The target is a Ubiquitin Mut7-C domain-containing protein from Candidatus Rokubacteria bacterium, and the binder is an antibody Fv, a heavy variable domain paired with a light one. No effect on binding reported here was measured: each comes from a computed interface score, and the structures are models too.

Target sequence: MEPSRARDAHSPRRPSSRRRGPPVRRIRRTGRVQVRVEVRLFATLVSFLPPDSREGAAILEVPDHSTVSDVVRRLGIPADLDRVTLVNGLDSRPDDTLRSGDVLTVFPPLAGGR

Starting design, heavy chain then light chain: VH: QVQLVQSGAEVKKPGESVKVSCKASGYTFTSGVIHWVRQAPGQGLEWMGWIIPGYGNTQYNEKFKGRVTITADKSTSTAYMELSSLRSEDTAVYYCARAHGDGFYWGQGTTVTVSS VL: DIQMTQSPSSLSASVGDRVTITCKASQNIRDRLAWYQQKPGKAPKLLISSATSLESGVPSRFSGSGSGTDFTLTISSLQPEDFATYFCQQGASTPITFGQGTKVEIK

Co-folded model of the target and the binder:
Amino acid sequence: MEPSRARDAHSPRRPSSRRRGPPVRRIRRTGRVQVRVEVRLFATLVSFLPPDSREGAAILEVPDHSTVSDVVRRLGIPADLDRVTLVNGLDSRPDDTLRSGDVLTVFPPLAGGR
Amino acid sequence: QVQLVQSGAEVKKPGESVKVSCKASGYTFTSGVIHWVRQAPGQGLEWMGWIIPGYGNTQYNEKFKGRVTITADKSTSTAYMELSSLRSEDTAVYYCARAHGDGFYWGQGTTVTVSS
Amino acid sequence: DIQMTQSPSSLSASVGDRVTITCKASQNIRDRLAWYQQKPGKAPKLLISSATSLESGVPSRFSGSGSGTDFTLTISSLQPEDFATYFCQQGASTPITFGQGTKVEIK
């Protein structure tokens, strides 16, 4: 194991098997490493799920470092529609980043017991 | 302001089940998530699962999957945790907790003692 | 699963001492960390959320620092009511996990 100064040469070059088309050493067809996020939508929001959804949930492949806000927008949920967002059962902020294996839950707030 | 008031202590025998209640007040019960966490004597805290009370959706810690059931009654603002097939190592204080940002506000705890 | 490791497991200190407790996460959790105080027979009390945000009503002698994997709770001048066990908690992924605790005792 080398100390931190030994890896300066381009250490975070992502080894991706997804290279397609004309390969250039620094160009990637997809742009970024993808992470897999499970999204769970409730009530009227279910209509925003992609066609491969099951029981109000779908797995999305999104770029690494995507935020809660990025995913909500990608789903097409209007910015002015009230909703609660949770990441892994905890409150989330719009700028919270998502990682592979995260569960993003989005539901409209409900008043009282209805 | 936010209060979570839990049911009283229970003494059980191995093989029985226990159901702990957690009554919420001071906020809109269906707007948040309730978690359950336990603490065995002299041990750390162990997360058991959560429920979205407005929708009934749950997630369980795999260690308890098959033995734990978390439910909610919107009309009484009360969450429940039921643990079945009790063993002596299930002796613990059981807490309900409301998510608050990336942490929790906690109920007072319910002691469950499992002894032969 | 994300493991949370606290140091030390216990310490003895005098009133007025500066106390430092550390918590290390097995994975990067950004700032998704909470600190709790727990006294015997009582539920945990939230002190700090988001690694550094002091909860309303918690004395300013408590502070949190760190991000990523290494976090610190500091009590700048220990008071008699601060003798308790302290826990960290990650909020980045399920299962939600906690440090094993640090018992702070009076010398």

Residues are numbered sequentially along each chain as shown.

In the starting model, the heavy chain covered a greasy patch of the target. Heavy Y55 and I52, both in CDR-H2, packed against the target's F42 and F107, and Y55 also reached L110. Heavy V33 in CDR-H1 lay on L86, while heavy H35 and W50 packed against G89. Heavy F104 in CDR-H3 and light I96 in CDR-L3 both rested on L90. The light chain met a more charged surface. In CDR-L1, D31 formed a salt bridge with the target's R93 and R32 formed one with D96, although R32 also lay close to the like charge of R93. Light T94 in CDR-L3 packed against N88.

The first design made one swap in CDR-L1, light N28H. N28 held the target's R99 through a hydrogen bond from its own backbone. The swap was predicted to leave the stability of the complex about where it was, so the starting design remained the parent. H28 kept the same backbone hydrogen bond to R99, which probably explains the small effect: a contact made by the backbone can survive a change of side chain.

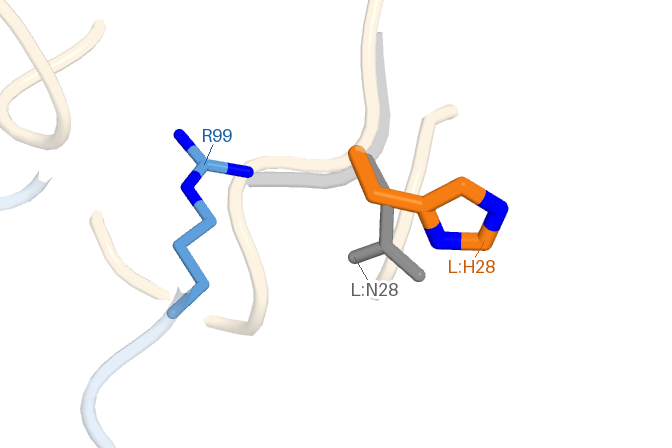
Light N28H, with the old binder laid onto the new pose: old side chain gray, new one orange, and the target's R99 blue. These views use one predicted model apiece and draw its polar contacts as dashes; the discussion ignores those that don't recur across predictions.

The next design carried light T94N, in CDR-L3, where T94 packed against the target's N88. This swap was predicted to stabilize the complex, and the design became the new parent. N94 still packed against N88, so its own listed contact did not change. The differences lay elsewhere: heavy N57 now hydrogen-bonded to and packed against R40, and heavy Q59 packed against V103, while light A92 lost its backbone hydrogen bond to N88. Those heavy-chain gains may account for part of the benefit, but the contacts do not show how position 94 would bring them about.

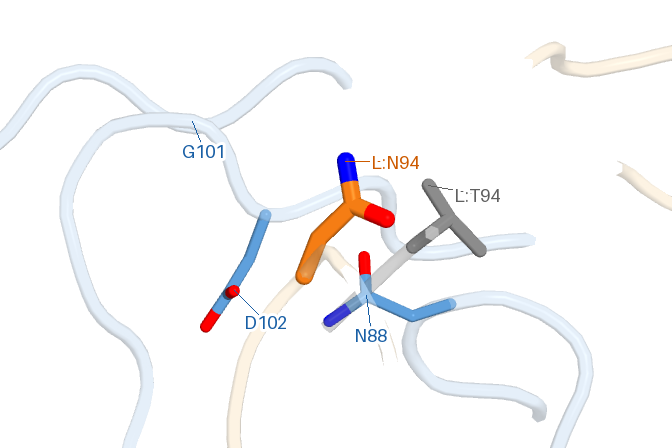
Light T94N, with the target's N88, G101 and D102.

Next door in CDR-L3, light S93T was then tried on the new parent. S93 sat at the edge of the contact, only grazing the target's N88, R99 and D102. The complex was predicted to be neither stabilized nor destabilized to any clear degree, and the parent stood. T93 did gain a hydrogen bond to D102, yet one extra polar contact at the rim seems to have been worth little here.

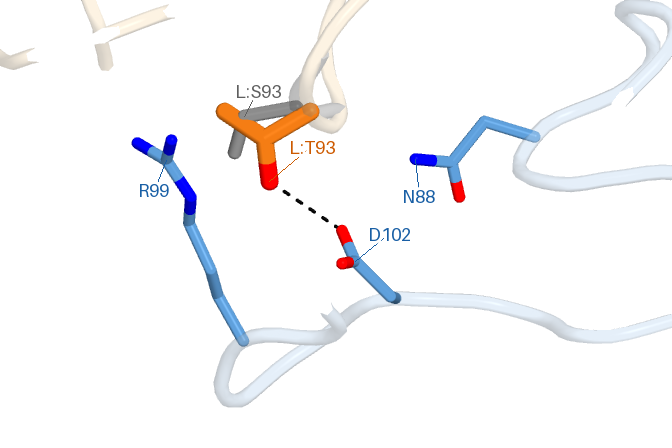
Light S93T, with the target's N88, R99 and D102.

Heavy T58I followed, in CDR-H2. T58 reached the target's R40 with a hydrogen bond from its backbone. Again the predicted stability was about the same, and the swap was not carried forward. I58 kept the backbone hydrogen bond, although heavy Q59 lost its packing against V103. As at light position 28, the side chain was probably not what held the contact.

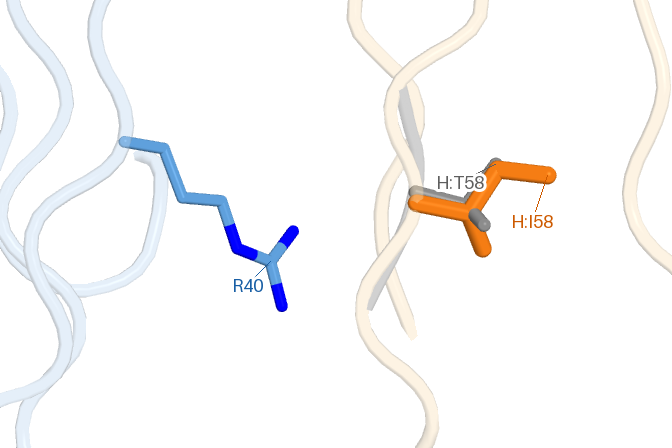
Heavy T58I, with the target's R40.

Two swaps came together in the next design: heavy Y55F in CDR-H2 and light T52S in CDR-L2. Y55 packed against the target's F42, F107 and L110; T52 had no steady contact with the target. The pair was predicted to stabilize the complex and became part of the parent. F55 packed against the same three residues, and S52, like T52, touched nothing steadily. Phenylalanine is less polar than tyrosine, which may suit such a greasy patch, but the two swaps were never separated, so the gain belongs to the pair.

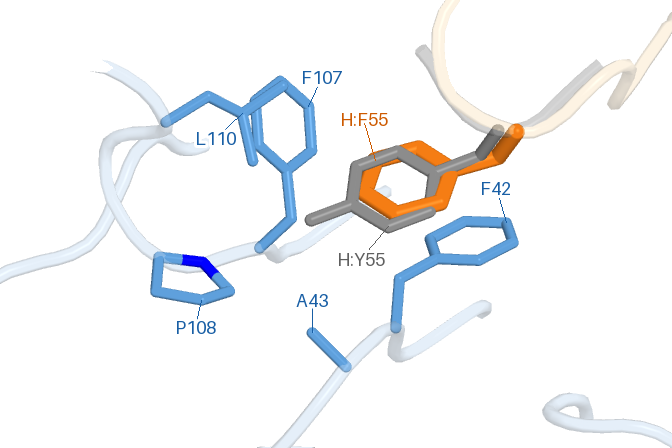
Heavy Y55F, with the target's F42, A43, F107, P108 and L110.

Heavy V33Y and light R32L were then combined. V33, in CDR-H1, packed against the target's L86 and G89. R32, in CDR-L1, hydrogen-bonded to the backbone of D91, packed against D96 and formed a salt bridge with it, with R93 close by. Together the swaps were predicted to destabilize the complex strongly, and the parent was kept. Y33 held its packing and added a hydrogen bond to T105, but heavy W50 lost its packing against N88 and G89, and heavy I52 lost T105. L32 still packed against D96 without the salt bridge or the hydrogen bond. Uncharged leucine cannot replace an arginine's pairing with an aspartate, a likely part of the loss, though the share due to each swap is unknown.

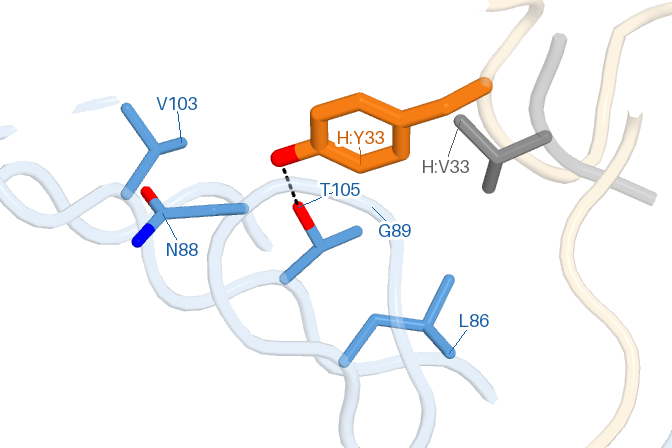
Heavy V33Y, with the target's L86, N88, G89, V103 and T105.

The following design made three swaps: heavy H35V in CDR-H1, heavy D102M in CDR-H3 and light I29N in CDR-L1. H35 packed against the target's G89 and its side chain hydrogen-bonded to that residue's backbone. D102 made slight contact with L90, and I29 with R99. A strong destabilization was predicted, and none of the three was kept. V35 had no steady contact with the target, M102 lightly met D91, and N29 still brushed R99. Heavy V33 also lost G89, and light R30 lost a salt bridge with D95. Valine has no polar side-chain group with which to replace the histidine's hydrogen bond, a plausible contributor, but the design does not isolate it.

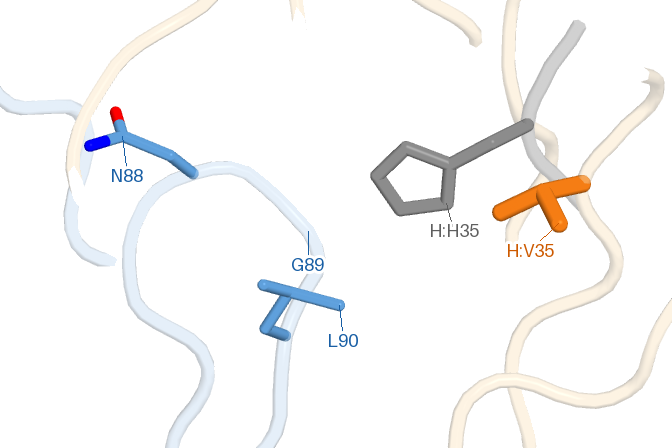
Heavy H35V, with the target's N88, G89 and L90.

Position 35 was changed again in a design pairing heavy H35G with heavy D102M. The parent was the same, so H35 again supplied the packing and hydrogen bond at G89, and D102 the slight contact with L90. This pair, too, was predicted to destabilize the complex strongly, and the parent stayed. The model did not place the altered binder reliably enough for its new contacts to be read. Glycine has no side chain with which to do histidine's work, which fits the result, but D102M was present both times and may share the blame.

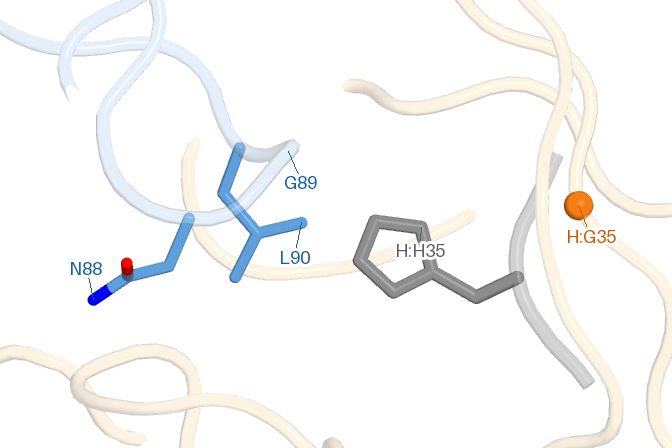
Heavy H35G, with the target's N88, G89 and L90.

Heavy N57S, in CDR-H2, was tested alone. N57 hydrogen-bonded to the target's R40 and packed against both R40 and F42. The swap was predicted to stabilize the complex, and S57 joined the parent. The smaller serine kept the hydrogen bond to R40 and the packing against F42, but gave up its packing against R40, and light N94 no longer packed against N88. The contact list, which shows only losses, does not explain the improvement.

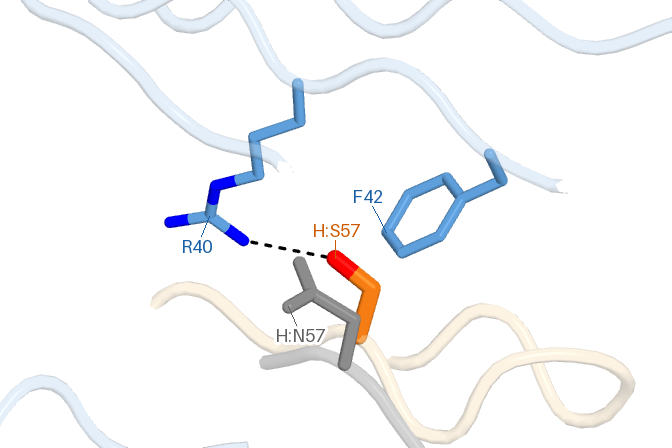
Heavy N57S, with the target's R40 and F42.

Three heavy-chain swaps came next: Y27L and V33L in CDR-H1, and F55W in CDR-H2. Y27 lightly touched the target's R114, V33 packed against G89, and F55 packed against F42, F107 and L110. As a set they were predicted to destabilize the complex by a wide margin, so the parent did not change. L27 lost its contact, while L33 reached L86 and F107 as well as G89. W55 kept F42 and F107 but exchanged L110 for P108. Elsewhere, heavy T28 and W50 lost hydrogen bonds to the backbones of G112 and N88. The larger side chain at 55 may have fitted less well, but no single swap can be blamed.

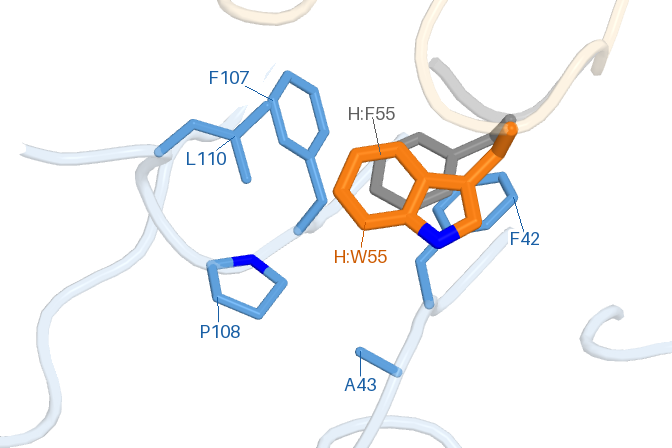
Heavy F55W, with the target's F42, A43, F107, P108 and L110.

Heavy I52V and light S93G were tried together. I52, in CDR-H2, packed against the target's L86 and T105; S93 made its slight contacts with N88, R99 and D102. The predicted stability hardly moved, and the parent remained in place. V52 packed against F107 instead, and G93 grazed the same three residues as before. Other contacts were gained and lost around the interface. Valine is greasy like isoleucine, only smaller, which may be why the exchange was tolerated.

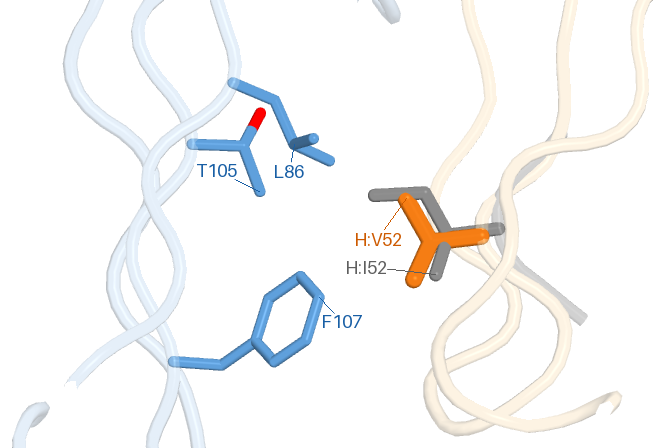
Heavy I52V, with the target's L86, T105 and F107.

Light S93G returned in another combination, beside heavy P53V and heavy G54A, both in CDR-H2. Neither P53 nor G54 had a steady contact, and S93 still grazed N88, R99 and D102. The three swaps were predicted to stabilize the complex, and all were carried into the parent. V53 remained without contact, A54 just met L110, and G93 touched what S93 had. Farther off, heavy Q59 gained a hydrogen bond to R40, light I2 packed against R99, and light N94 packed against N88 while losing a backbone hydrogen bond to D102. The gain cannot be assigned to one swap, and the direct contacts do little to explain it.

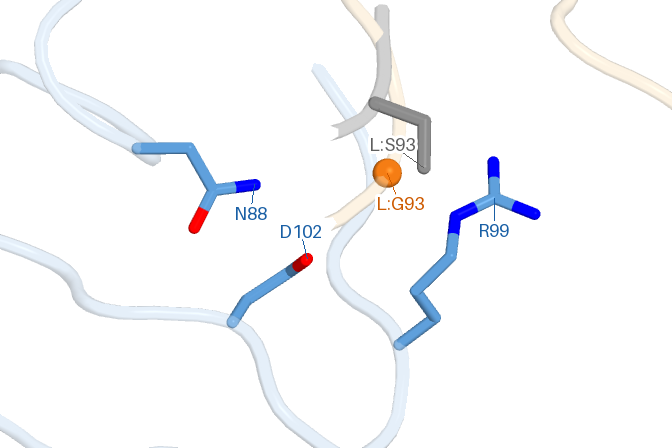
Light S93G, with the target's N88, R99 and D102.

From that parent, light G93E put an acidic side chain where glycine had grazed N88, R99 and D102. The swap was predicted to destabilize the complex, and G93 was retained. E93 packed against R99 and formed a salt bridge with it, while light I2 lost its packing there. The new salt bridge evidently did not pay for itself in the prediction; the nearby negative charge of D102 may have counted against it.

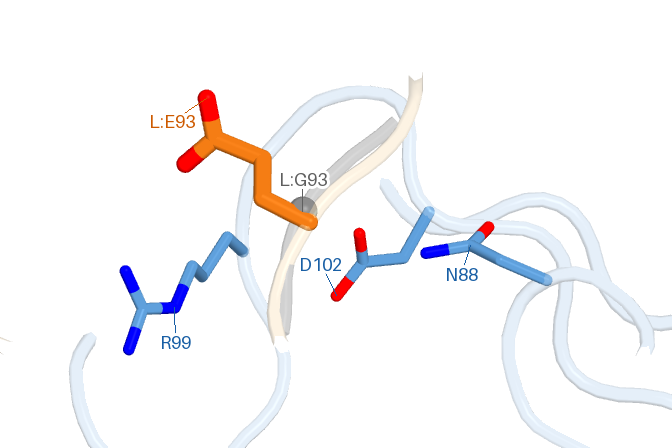
Light G93E, with the target's N88, R99 and D102.

Light R30G, in CDR-L1, removed a charged side chain. R30 formed a salt bridge with the target's D95 and hydrogen-bonded to its backbone, but also lay close to R93. No clear change in stability was predicted, and R30 stayed. G30 had no steady contact with the target. Perhaps the attraction to D95 had been largely offset by repulsion from R93.

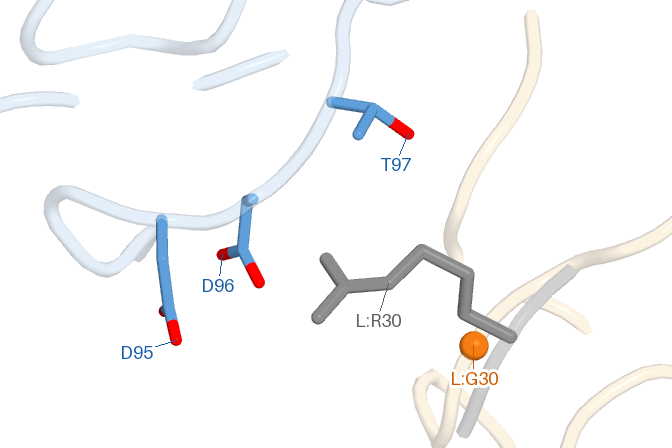
Light R30G, with the target's D95, D96 and T97.

Another design joined heavy F55L in CDR-H2, heavy F104I in CDR-H3 and light R32D in CDR-L1. F55 packed against F42, F107 and L110; F104 packed against L90; and R32 made its hydrogen bond to the backbone of D91 and its salt bridge with D96, near R93. The combination was predicted to destabilize the complex severely, and the parent was retained. L55 lost L110, I104 scarcely met L90, and D32 formed a salt bridge with R93 but now faced the like charge of D96. Reversing the charge at 32 probably hurt, although the two lost aromatic rings could also have contributed.

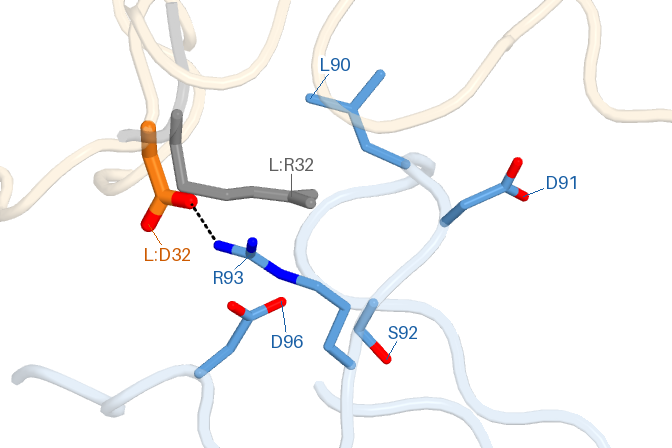
Light R32D, with the target's L90, D91, S92, R93 and D96.

The overall best was therefore the parent carrying heavy P53V, G54A, Y55F and N57S with light T52S, S93G and T94N. Relative to the starting design, these were together predicted to stabilize the complex by a large margin.

Final design, heavy chain then light chain: VH: QVQLVQSGAEVKKPGESVKVSCKASGYTFTSGVIHWVRQAPGQGLEWMGWIIVAFGSTQYNEKFKGRVTITADKSTSTAYMELSSLRSEDTAVYYCARAHGDGFYWGQGTTVTVSS VL: DIQMTQSPSSLSASVGDRVTITCKASQNIRDRLAWYQQKPGKAPKLLISSASSLESGVPSRFSGSGSGTDFTLTISSLQPEDFATYFCQQGAGNPITFGQGTKVEIK

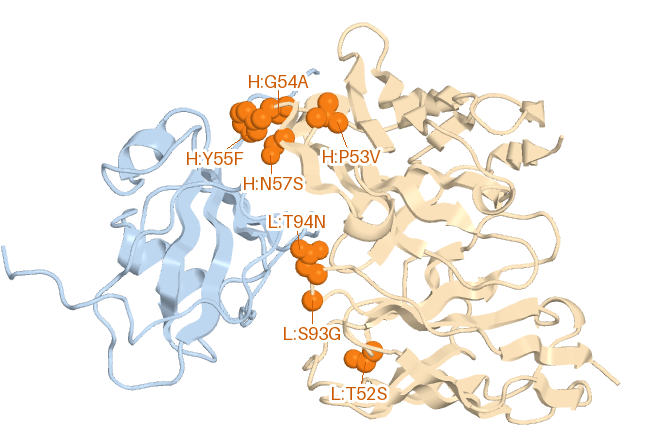
The whole final complex, target pale blue and binder pale orange, with the side chains that differ from the start as orange spheres.

For this target, the predictions favor an aromatic, greasy heavy-chain surface beside a charged light-chain edge. Heavy 55 faces F42, F107 and L110, and phenylalanine looks the best choice there; tryptophan and leucine appeared only in poor combinations. Heavy 33 seems to suit valine, since tyrosine and leucine fared badly in company. Heavy 35 is best left as histidine, which meets G89 by both packing and a hydrogen bond, though its two replacements were always tested with D102M. Heavy 104 probably wants its phenylalanine against L90. At heavy 57, a small polar serine that can still reach R40 is favored, a result from a swap made alone.

On the light chain, arginine at 32 is worth keeping for D91 and D96, with the caution that both replacements came with other swaps. Asparagine at 94 was favored over threonine in a direct comparison. Position 93 tolerates small residues, but an acidic one is best avoided despite the salt bridge it can form with R99. Light 28 and 30 and heavy 58 look more forgiving. The broader lesson is that an added contact is no guarantee of a better predicted complex: what matters is whether the side chain suits everything around it.